Biochemist: We have a four-helix bundle copper-binding protein from Niabella, possibly just one domain of it, and an antibody Fv.

Target: METFGNRMAELLNRCAAVCDHCAAACLKEKEVELLAACIEADMACAAVCRTTALLLELGIGEQNALLLCAEVCKHCADECNKHEHDHCRACTEICNECAVECGQSAVA

Starting design: VH: QVQLQESGPGLVKPSETLSLTCTVSGGSLKGFLWTWIRQPPGKGLEWIGYILVAVVDWYNPSLKSRVTISVDTSKSQFSLKLSSVTAADTAVYYCATTPGRRGYSSEVMGVWGHGTTVTVSS VL: DIQMTQSPSSVSASVGDRVTITCRASQGVSSKLAWYQQKPGKAPKLLIYAAGNLQSGVPSRFSGSGSGTDFTLTISSLQPEDFATYYCQQYTYFPLTFGQGTKVEIK

Structure prediction before any mutation:
């Protein structure tokens, strides 16, 4: 039986991993300079997702962490959505899901 | 039960701003996705955008430069403003929301208003 | 934007018939797909979410299946109240997009 916290931690860790993969894949593309904003957003999103997962486990600053995570994930999804690479589309999908879930959790 | 009702002018002149209000009764606004969807006459449904109160919002990119969704929690209302309208914006406008704040159905529109017809005409 | 294409555009059927409606996405949308029913002059009503999950209060004769790009809505035994237009909707990518609709008419 999964609790709410377990599902949230799993989502956050998946999102971080997808964002890291996207950043690395973007760096290998021919027109990498067009992906710079996407790469920065990926790096920020991965860091915030991991930090949020940790703070949820510690029971510290949970609401503020979730609000920040929702904002950063939305920004990342918006940046990745500008590109048609498979890794960008995967990142867009998970980051949109993460933004909604974090935002709904923050206000519950 | 949450109930939604759209209100606003039925006729708007070209180049003006369409302004609609959705009144929410029977529930809290926080945690739900407050959504506007429109349907041109005889045609399908178009998602305009939705907002998660005090967190983030999402808009259809085709409309993003012209659209604002806002929430007034003290009046239990959320609104749509669409600027610089043309005849192409003629449609039935629906407000809608998710059936709950959590779970697998929290991203789909399980509760809808009755719709309000907006005509853009000189 | 993800284009959702429904087939058929309309179907003429009798009470008791099995009706199947398909929805194809222009690219993979995983399982985040919903089905709505709309009767003339009324707002849409949610039937199915996450491709196959029946919304509370919806009769069990409605079922959904599929993943990725190809999805179906099935009405196992059509009832008089099921004559309506049906829409699929993906909610994996923004903007959220709907199929063009399938009208189910009485024969």
């Amino acid at each position: 039986m999964e609790t709410f916290g377990n599902r949230m931690a799993e989502l956050l860790n998946r999102c971080a991993a997808v964002c890291d993969h996207c950043a690395a894949a973007c760096l290998k593309e021919k027109e990498v300079e067009l992906l710079a904003a996407c790469i920065e957003a990926d790096m920020a999103c991965a860091a915030v997702c991991r930090t949020t997962a940790l703070l949820l486990e510690l029971g510290i600053g949970e609401q503020n962490a979730l609000l920040l995570c929702a904002e950063v994930c939305k920004h990342c999804a918006d940046e990745c959505n500008k590109h048609e690479h498979d890794h960008c589309r995967a990142c867009t999908e998970i980051c949109n899901e993460c933004a909604v879930e974090c935002g709904q959790s923050a206000v519950a | 039960q949450v109930q939604l009702q759209e209100s606003g002018p039925g006729l708007v002149k070209p180049s003006e701003t369409l302004s609609l209000t959705c009144t929410v009764s029977g529930g809290s606004l926080k945690g739900f996705l407050w959504t506007w969807i429109r349907q041109p006459p005889g045609k399908g449904l178009e998602w305009i955008g939705y907002i998660l109160v005090a967190v983030v919002d999402w808009y259809n990119p085709s409309l993003k430069s012209r659209v604002t969704i806002s929430v007034d929690t003290s009046k239990s209302q959320f609104s749509l403003k669409l600027s610089s309208v043309t005849a192409a914006d003629t449609a039935v406008y629906y407000c809608a929301t998710t059936p709950g704040r959590r779970g697998y159905s929290s991203e789909v529109m399980g509760v809808w208003g009755h719709g309000t017809t907006v005509t853009v005409s000189s | 934007d993800i284009q959702m294409t429904q087939s058929p555009s309309s179907v003429s059927a009798s009470v008791g018939d099995r009706v199947t409606i398909t929805c194809r996405a222009s690219q993979g949308v995983s399982s985040k797909l919903a089905w709505y029913q709309q009767k003339p002059g009324k707002a849409p009503k949610l039937l199915i979410y996450a491709a196959g999950n029946l919304q509370s209060g919806v009769p069990s004769r409605f079922s959904g299946s599929g993943s990725g790009t190809d999805f179906t809505l099935t009405i196992s035994s059509l009832q008089p109240e099921d004559f309506a237009t049906y829409y699929c909707q993906q909610y994996t990518y923004f903007p959220l997009t709907f199929g063009q609709g399938t009208k189910v008419e009485i024969k």

Where is the site?

Structural biologist: On a mostly helical surface between target Leu67 and Val107. Numbering is sequential along each chain; I call antibody residues heavy or light, and all others are the target's. Every structure and outcome here is a computed estimate that experiments would have to confirm.

Biochemist: In the first round, is binding impaired by heavy L52R?

Structural biologist: Yes, it is predicted to be. This puts a charge in place of a CDR-H2 leucine, but neither the mutant nor the starting design docks convincingly, so contacts offer no explanation. We keep the start as the working design.

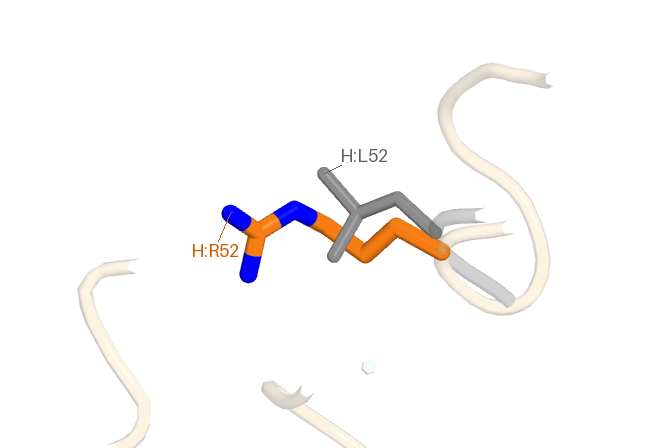
Heavy L52R, with the old binder laid onto the new pose, the old side chain gray and the new orange; target residues, blue in close-ups, are too distant to appear. Dashes in these pictures mark polar contacts in a single prediction; some don't hold up in repeat predictions, and the text doesn't count them.

Biochemist: How does binding shift, if at all, with heavy L33V, R101S and R102N?

Structural biologist: Downward, in the prediction. A CDR-H1 side chain shortens and CDR-H3 loses positive charge. The placement remains uncertain, so I can't say which matters.

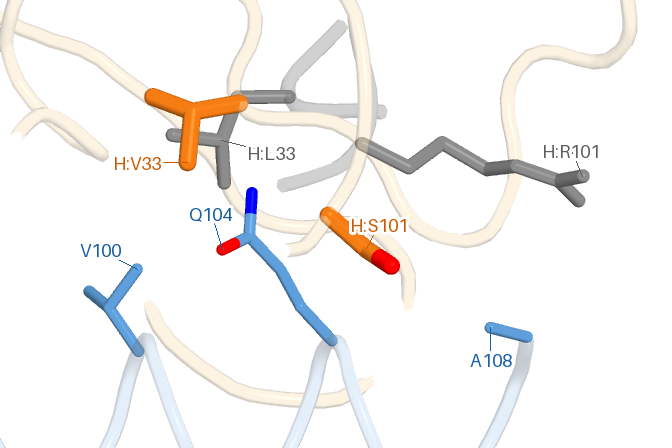
Heavy L33V and R101S, with target Val100, Gln104 and Ala108.

Biochemist: Where does heavy V56P and D57S with light F94D stand against the working design?

Structural biologist: Behind it in predicted binding. Proline restricts the CDR-H2 backbone, its neighbor loses a charge, and an acid replaces a CDR-L3 ring. Again there is no reliable pose to interpret.

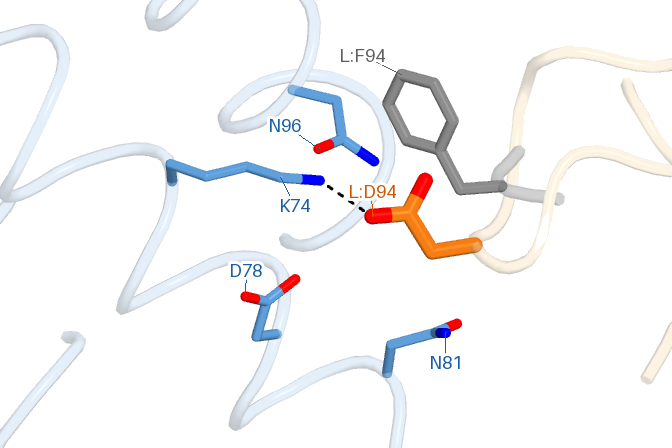
Light F94D, with target Lys74, Asp78, Asn81 and Asn96.

Biochemist: What affinity change is expected for heavy V56L?

Structural biologist: A large increase. The antibody now takes a definite position, with heavy Leu56 in CDR-H2 against target Ala70 and Lys74. Leucine reaches farther than valine, which probably lets it cover the small alanine and the nonpolar stem of the lysine. This becomes the working design.

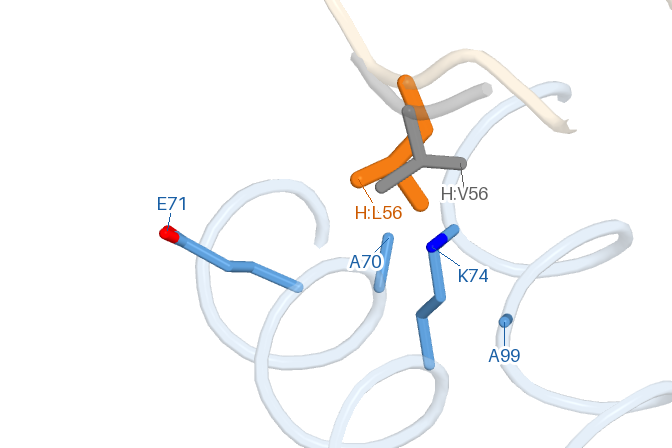
Heavy V56L, with target Ala70, Glu71, Lys74 and Ala99.

Biochemist: Do heavy E107L and M109A with light Y93F impair binding?

Structural biologist: Not at all; predicted binding is greatly enhanced, and all three carry forward. Heavy Glu107 in CDR-H3 lies against target Val100 but close to Glu101, a like charge. Leucine makes no lasting contact, so the benefit may be relief from repulsion. Heavy position 109 stays off the target either way.

Light Phe93 gives up the tyrosine's hydrogen bond to the Arg89 backbone, but rests on Arg89 as well as Thr92. The light Gly28 backbone now bonds to Arg89 and heavy Leu56 reaches Ala99, while heavy Ser106 releases Gln104 and light Lys32 leaves Glu97. No single mutation can take the credit.

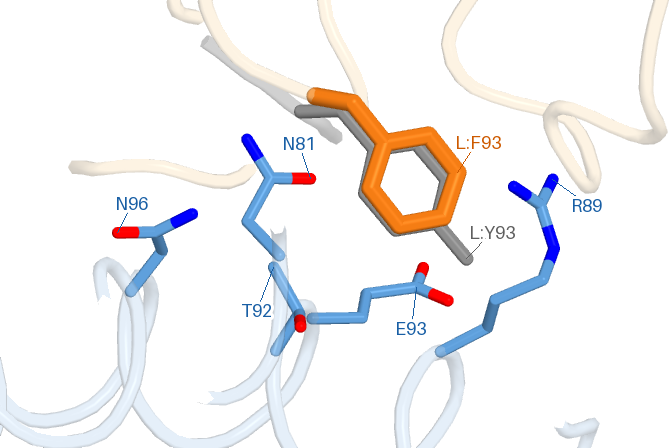
Light Y93F, with target Asn81, Arg89, Thr92, Glu93 and Asn96.

Biochemist: On this background, does binding shift with heavy L52R?

Structural biologist: Not appreciably, by the prediction. Arginine lies against target Gly103 and Gln104 just as leucine does, perhaps using its hydrocarbon stem. Other contacts come and go with no net benefit, so leucine stays. The same mutation set the starting design back, so background matters.

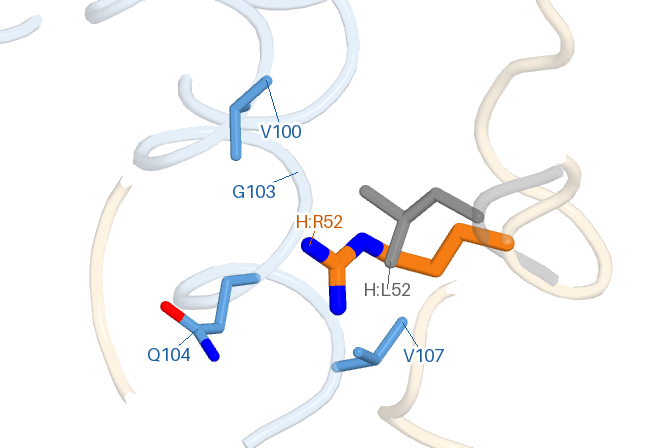
Heavy L52R, with target Val100, Gly103, Gln104 and Val107.

Biochemist: Where does heavy W58M and G103Y with light F94H stand?

Structural biologist: Far behind the working design in predicted binding. Heavy Trp58 in CDR-H2 covers target Lys74 and Val100; methionine trades Val100 for Asn96. Heavy Gly103 only grazes Glu101, whereas tyrosine reaches Arg7, Leu11 and Glu101 and hydrogen-bonds to Glu97. Light His94 loses the phenylalanine's Asn96 contact, and its backbone bond moves from Asn81 to Glu93. Heavy Val55 and Leu56 also leave Leu67 and Ala70, so the changes may displace a good fit.

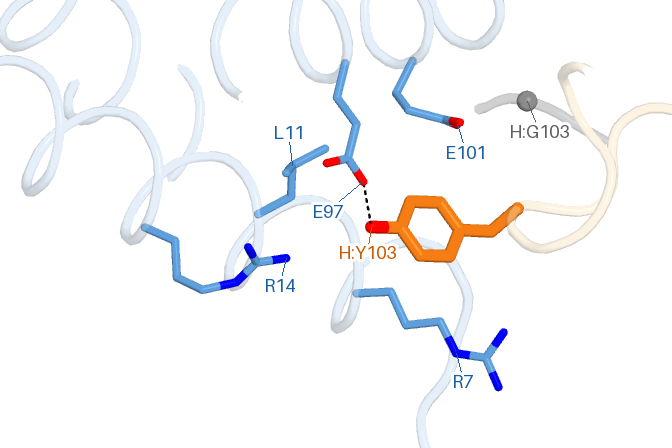
Heavy G103Y, with the old binder laid onto the new pose and target Arg7, Leu11, Arg14, Glu97 and Glu101.

Biochemist: What is the expected affinity change for light F93W?

Structural biologist: A large decrease. Tryptophan keeps target Arg89 and Thr92 and adds Glu93, but surrounding hydrogen bonds disappear: light Gly28 to Arg89, light Ser30 to Glu93, and light Phe94 to Asn81. The bigger ring probably pushes the light-chain loops out of position.

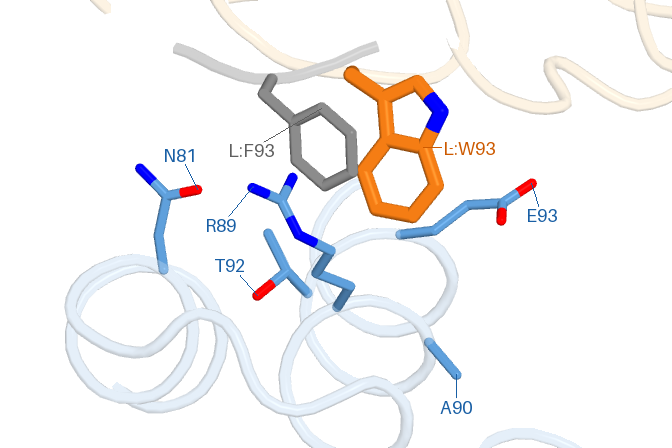
Light F93W, with target Asn81, Arg89, Ala90, Thr92 and Glu93.

Biochemist: Is binding impaired by heavy V55G and R101K?

Structural biologist: Yes, severely, in the prediction. Glycine loses the valine's hydrophobic contact with target Leu67, and lysine loses the arginine's faint touch on Gln104 and Ala108. Heavy Leu52 also leaves Gln104, and heavy Leu56 exchanges Ala99 for Glu71. A loosened CDR-H2 is plausible, though the mutations aren't separated.

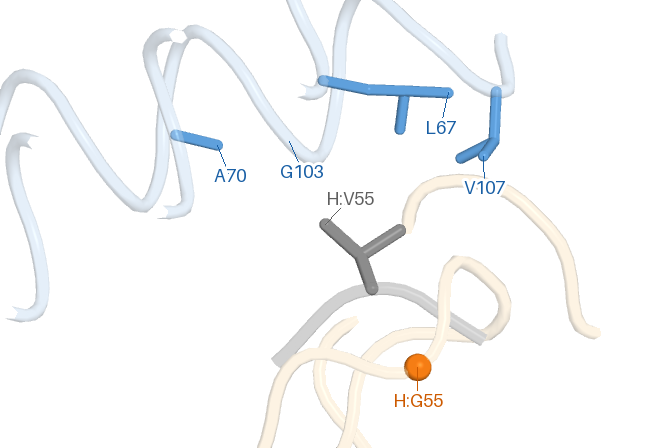
Heavy V55G, with target Leu67, Ala70, Gly103 and Val107.

Biochemist: Which way does binding move with heavy L52A, R101Y and Y104F?

Structural biologist: Sharply downward, as modelled. Heavy Tyr101 gains a backbone hydrogen bond to target Gln104. Heavy Phe104 settles on Glu93, Asn96 and Glu97, where the tyrosine merely brushes Glu101. But alanine loses the leucine's hold on Gly103 and Gln104, which may outweigh those gains.

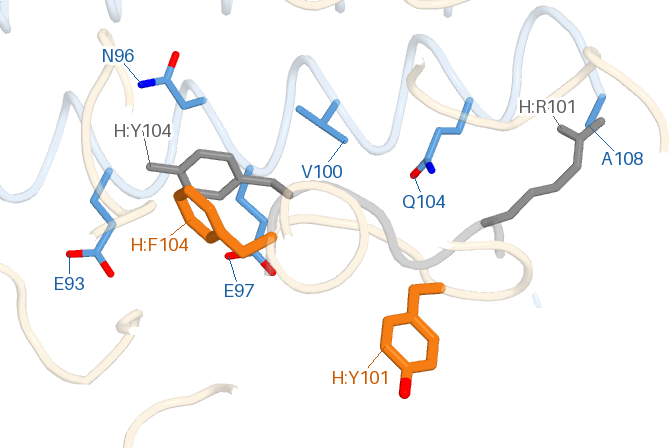
Heavy Y104F and R101Y, with target Glu93, Asn96, Glu97, Val100, Gln104 and Ala108.

Biochemist: How does heavy Y104R compare with the working design?

Structural biologist: About level in predicted binding, so it isn't adopted. One might expect a salt bridge with target Glu101, but arginine, like tyrosine, hardly reaches it.

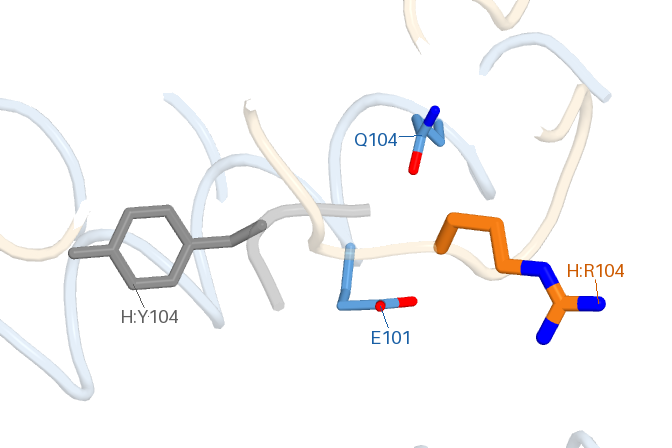
Heavy Y104R, with the old binder laid onto the new pose and target Glu101 and Gln104.

Biochemist: What affinity change is expected for heavy L52I with light S30Y and F94D?

Structural biologist: A decrease. Isoleucine keeps target Gly103 and Gln104 and adds Val100, though heavy Trp58 loses Val100. Light Tyr30 in CDR-L1 replaces the serine's hydrogen bond to Glu93 with one to the Ala90 backbone, lying against both residues. Light Asp94 forms a salt bridge with Lys74, but leaves Asn96 and sits near Asp78, where repulsion may offset the gain.

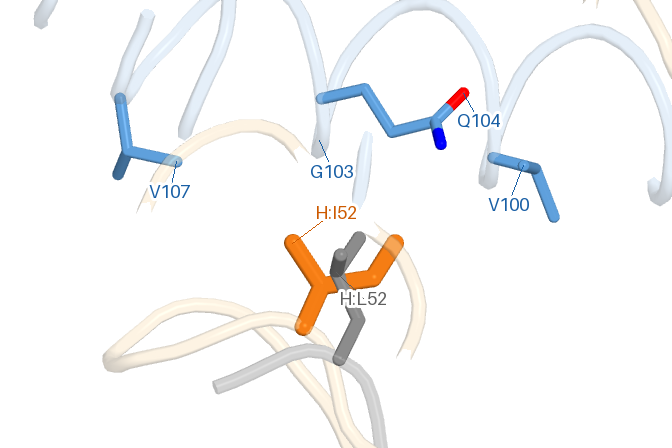
Heavy L52I, with target Val100, Gly103, Gln104 and Val107.

Biochemist: Do heavy L52V and Y104E with light G28T impair binding?

Structural biologist: Yes, according to the prediction. The shorter valine keeps target Gly103 but loses Gln104, which heavy Leu33 picks up. Heavy Glu104 makes no stable contact, and its charge may be unwelcome near target Glu101. Light Thr28 preserves the backbone bond to Arg89.

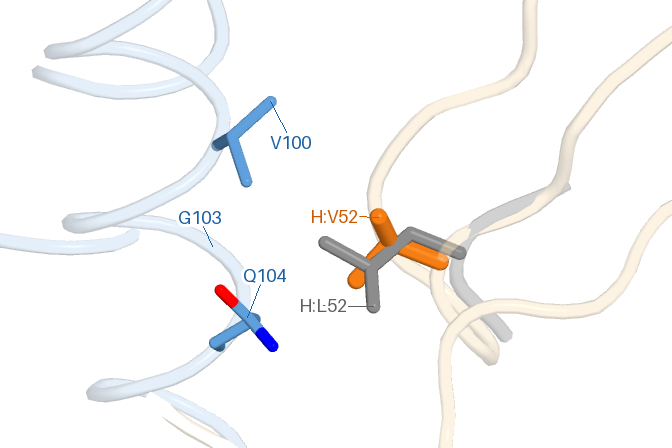
Heavy L52V, with target Val100, Gly103 and Gln104.

Biochemist: How does binding shift with heavy L52E and R101A plus light S30K?

Structural biologist: Steeply downward in the prediction, and the pose becomes unreliable. These replace the leucine on target Gly103 and Gln104, the arginine skimming Gln104 and Ala108, and the serine bonded to Glu93. Without a pose, I can't assign the cause.

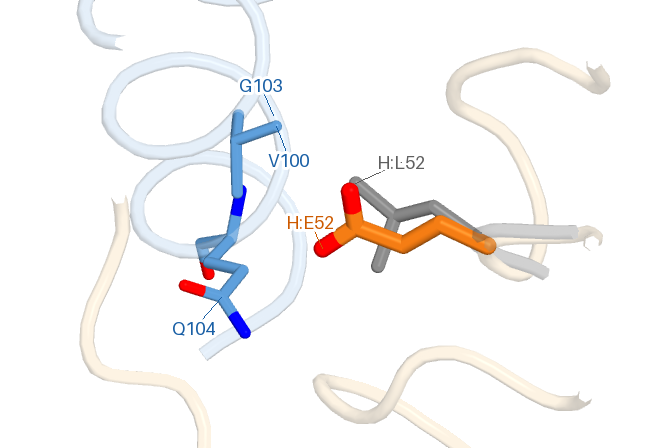
Heavy L52E, with the variant laid onto the earlier design's pose and target Val100, Gly103 and Gln104.

Biochemist: Where does heavy R102K with Y104L stand?

Structural biologist: Ahead of the working design in predicted binding, and both are kept. The old CDR-H3 side chains only graze target Glu101. Now heavy Lys102 lies against it, a suitable charge for an acidic neighbor, while heavy Leu104 rests on Asn96 and Glu97. Closer packing may explain the gain, though I can't divide it between them.

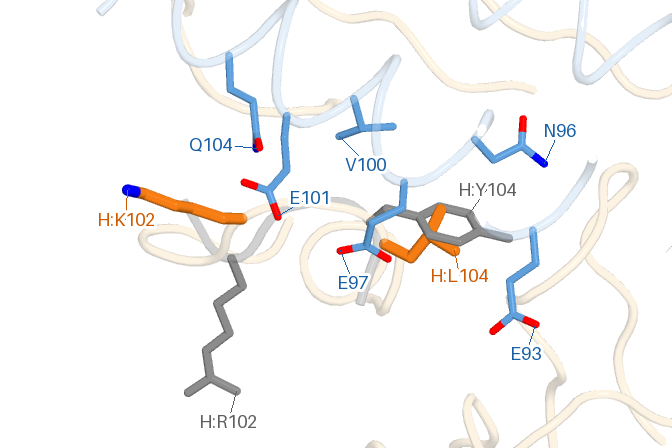
Heavy R102K and Y104L, with target Glu93, Asn96, Glu97, Val100, Glu101 and Gln104.

Biochemist: Which design is best overall?

Structural biologist: That one, carrying heavy V56L, R102K, Y104L, E107L and M109A with light Y93F. It has a confidently modelled interface and is predicted to bind far better than the start.

Final design: VH: QVQLQESGPGLVKPSETLSLTCTVSGGSLKGFLWTWIRQPPGKGLEWIGYILVAVLDWYNPSLKSRVTISVDTSKSQFSLKLSSVTAADTAVYYCATTPGRKGLSSLVAGVWGHGTTVTVSS VL: DIQMTQSPSSVSASVGDRVTITCRASQGVSSKLAWYQQKPGKAPKLLIYAAGNLQSGVPSRFSGSGSGTDFTLTISSLQPEDFATYYCQQYTFFPLTFGQGTKVEIK

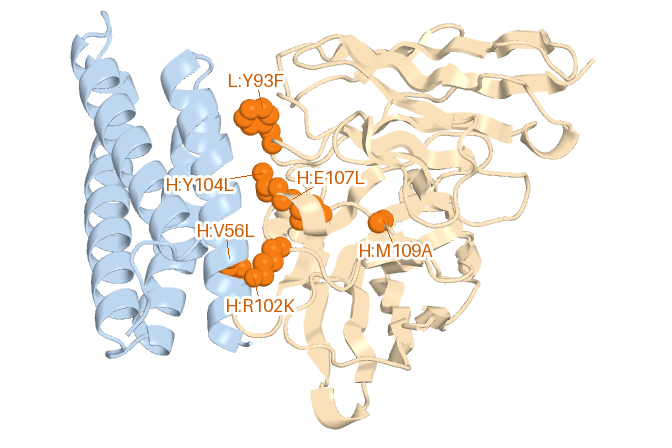
The whole final complex, with the target pale blue, the binder pale orange and side chains that differ from the start as orange spheres.

Biochemist: So what does this target want from a binder?

Structural biologist: The predictions favor hydrophobic coverage from the heavy chain. Leu56 on target Ala70, Lys74 and Ala99 has the clearest support. Around it, heavy Val55 meets Leu67, heavy Trp58 spans Lys74 and Val100, and heavy Leu33 covers Val100 and Gln104. Heavy position 52 seems to need enough length to reach Gly103 and Gln104, with leucine or, in a settled interface, arginine.

In CDR-H3, they favor heavy Lys102 and Leu104 against the acidic stretch and a neutral residue at heavy 107. Heavy Ser106 and the backbones of heavy Arg101 and Gly103 hydrogen-bond to target Gln104.

The light chain pairs rings with polar contacts. Its Phe93 sits on target Arg89 and Thr92, and its Phe94 on Asn96, with a backbone bond to Asn81. Light Gln27 and Gly28 bond to Arg89, while light Ser30 and Lys32 engage Glu93.

The predictions argue against tryptophan at light 93. Less firmly, since those mutations come in groups, they discourage shrinking heavy 52, 55 or 58 and placing acids near target Glu101 or Asp78.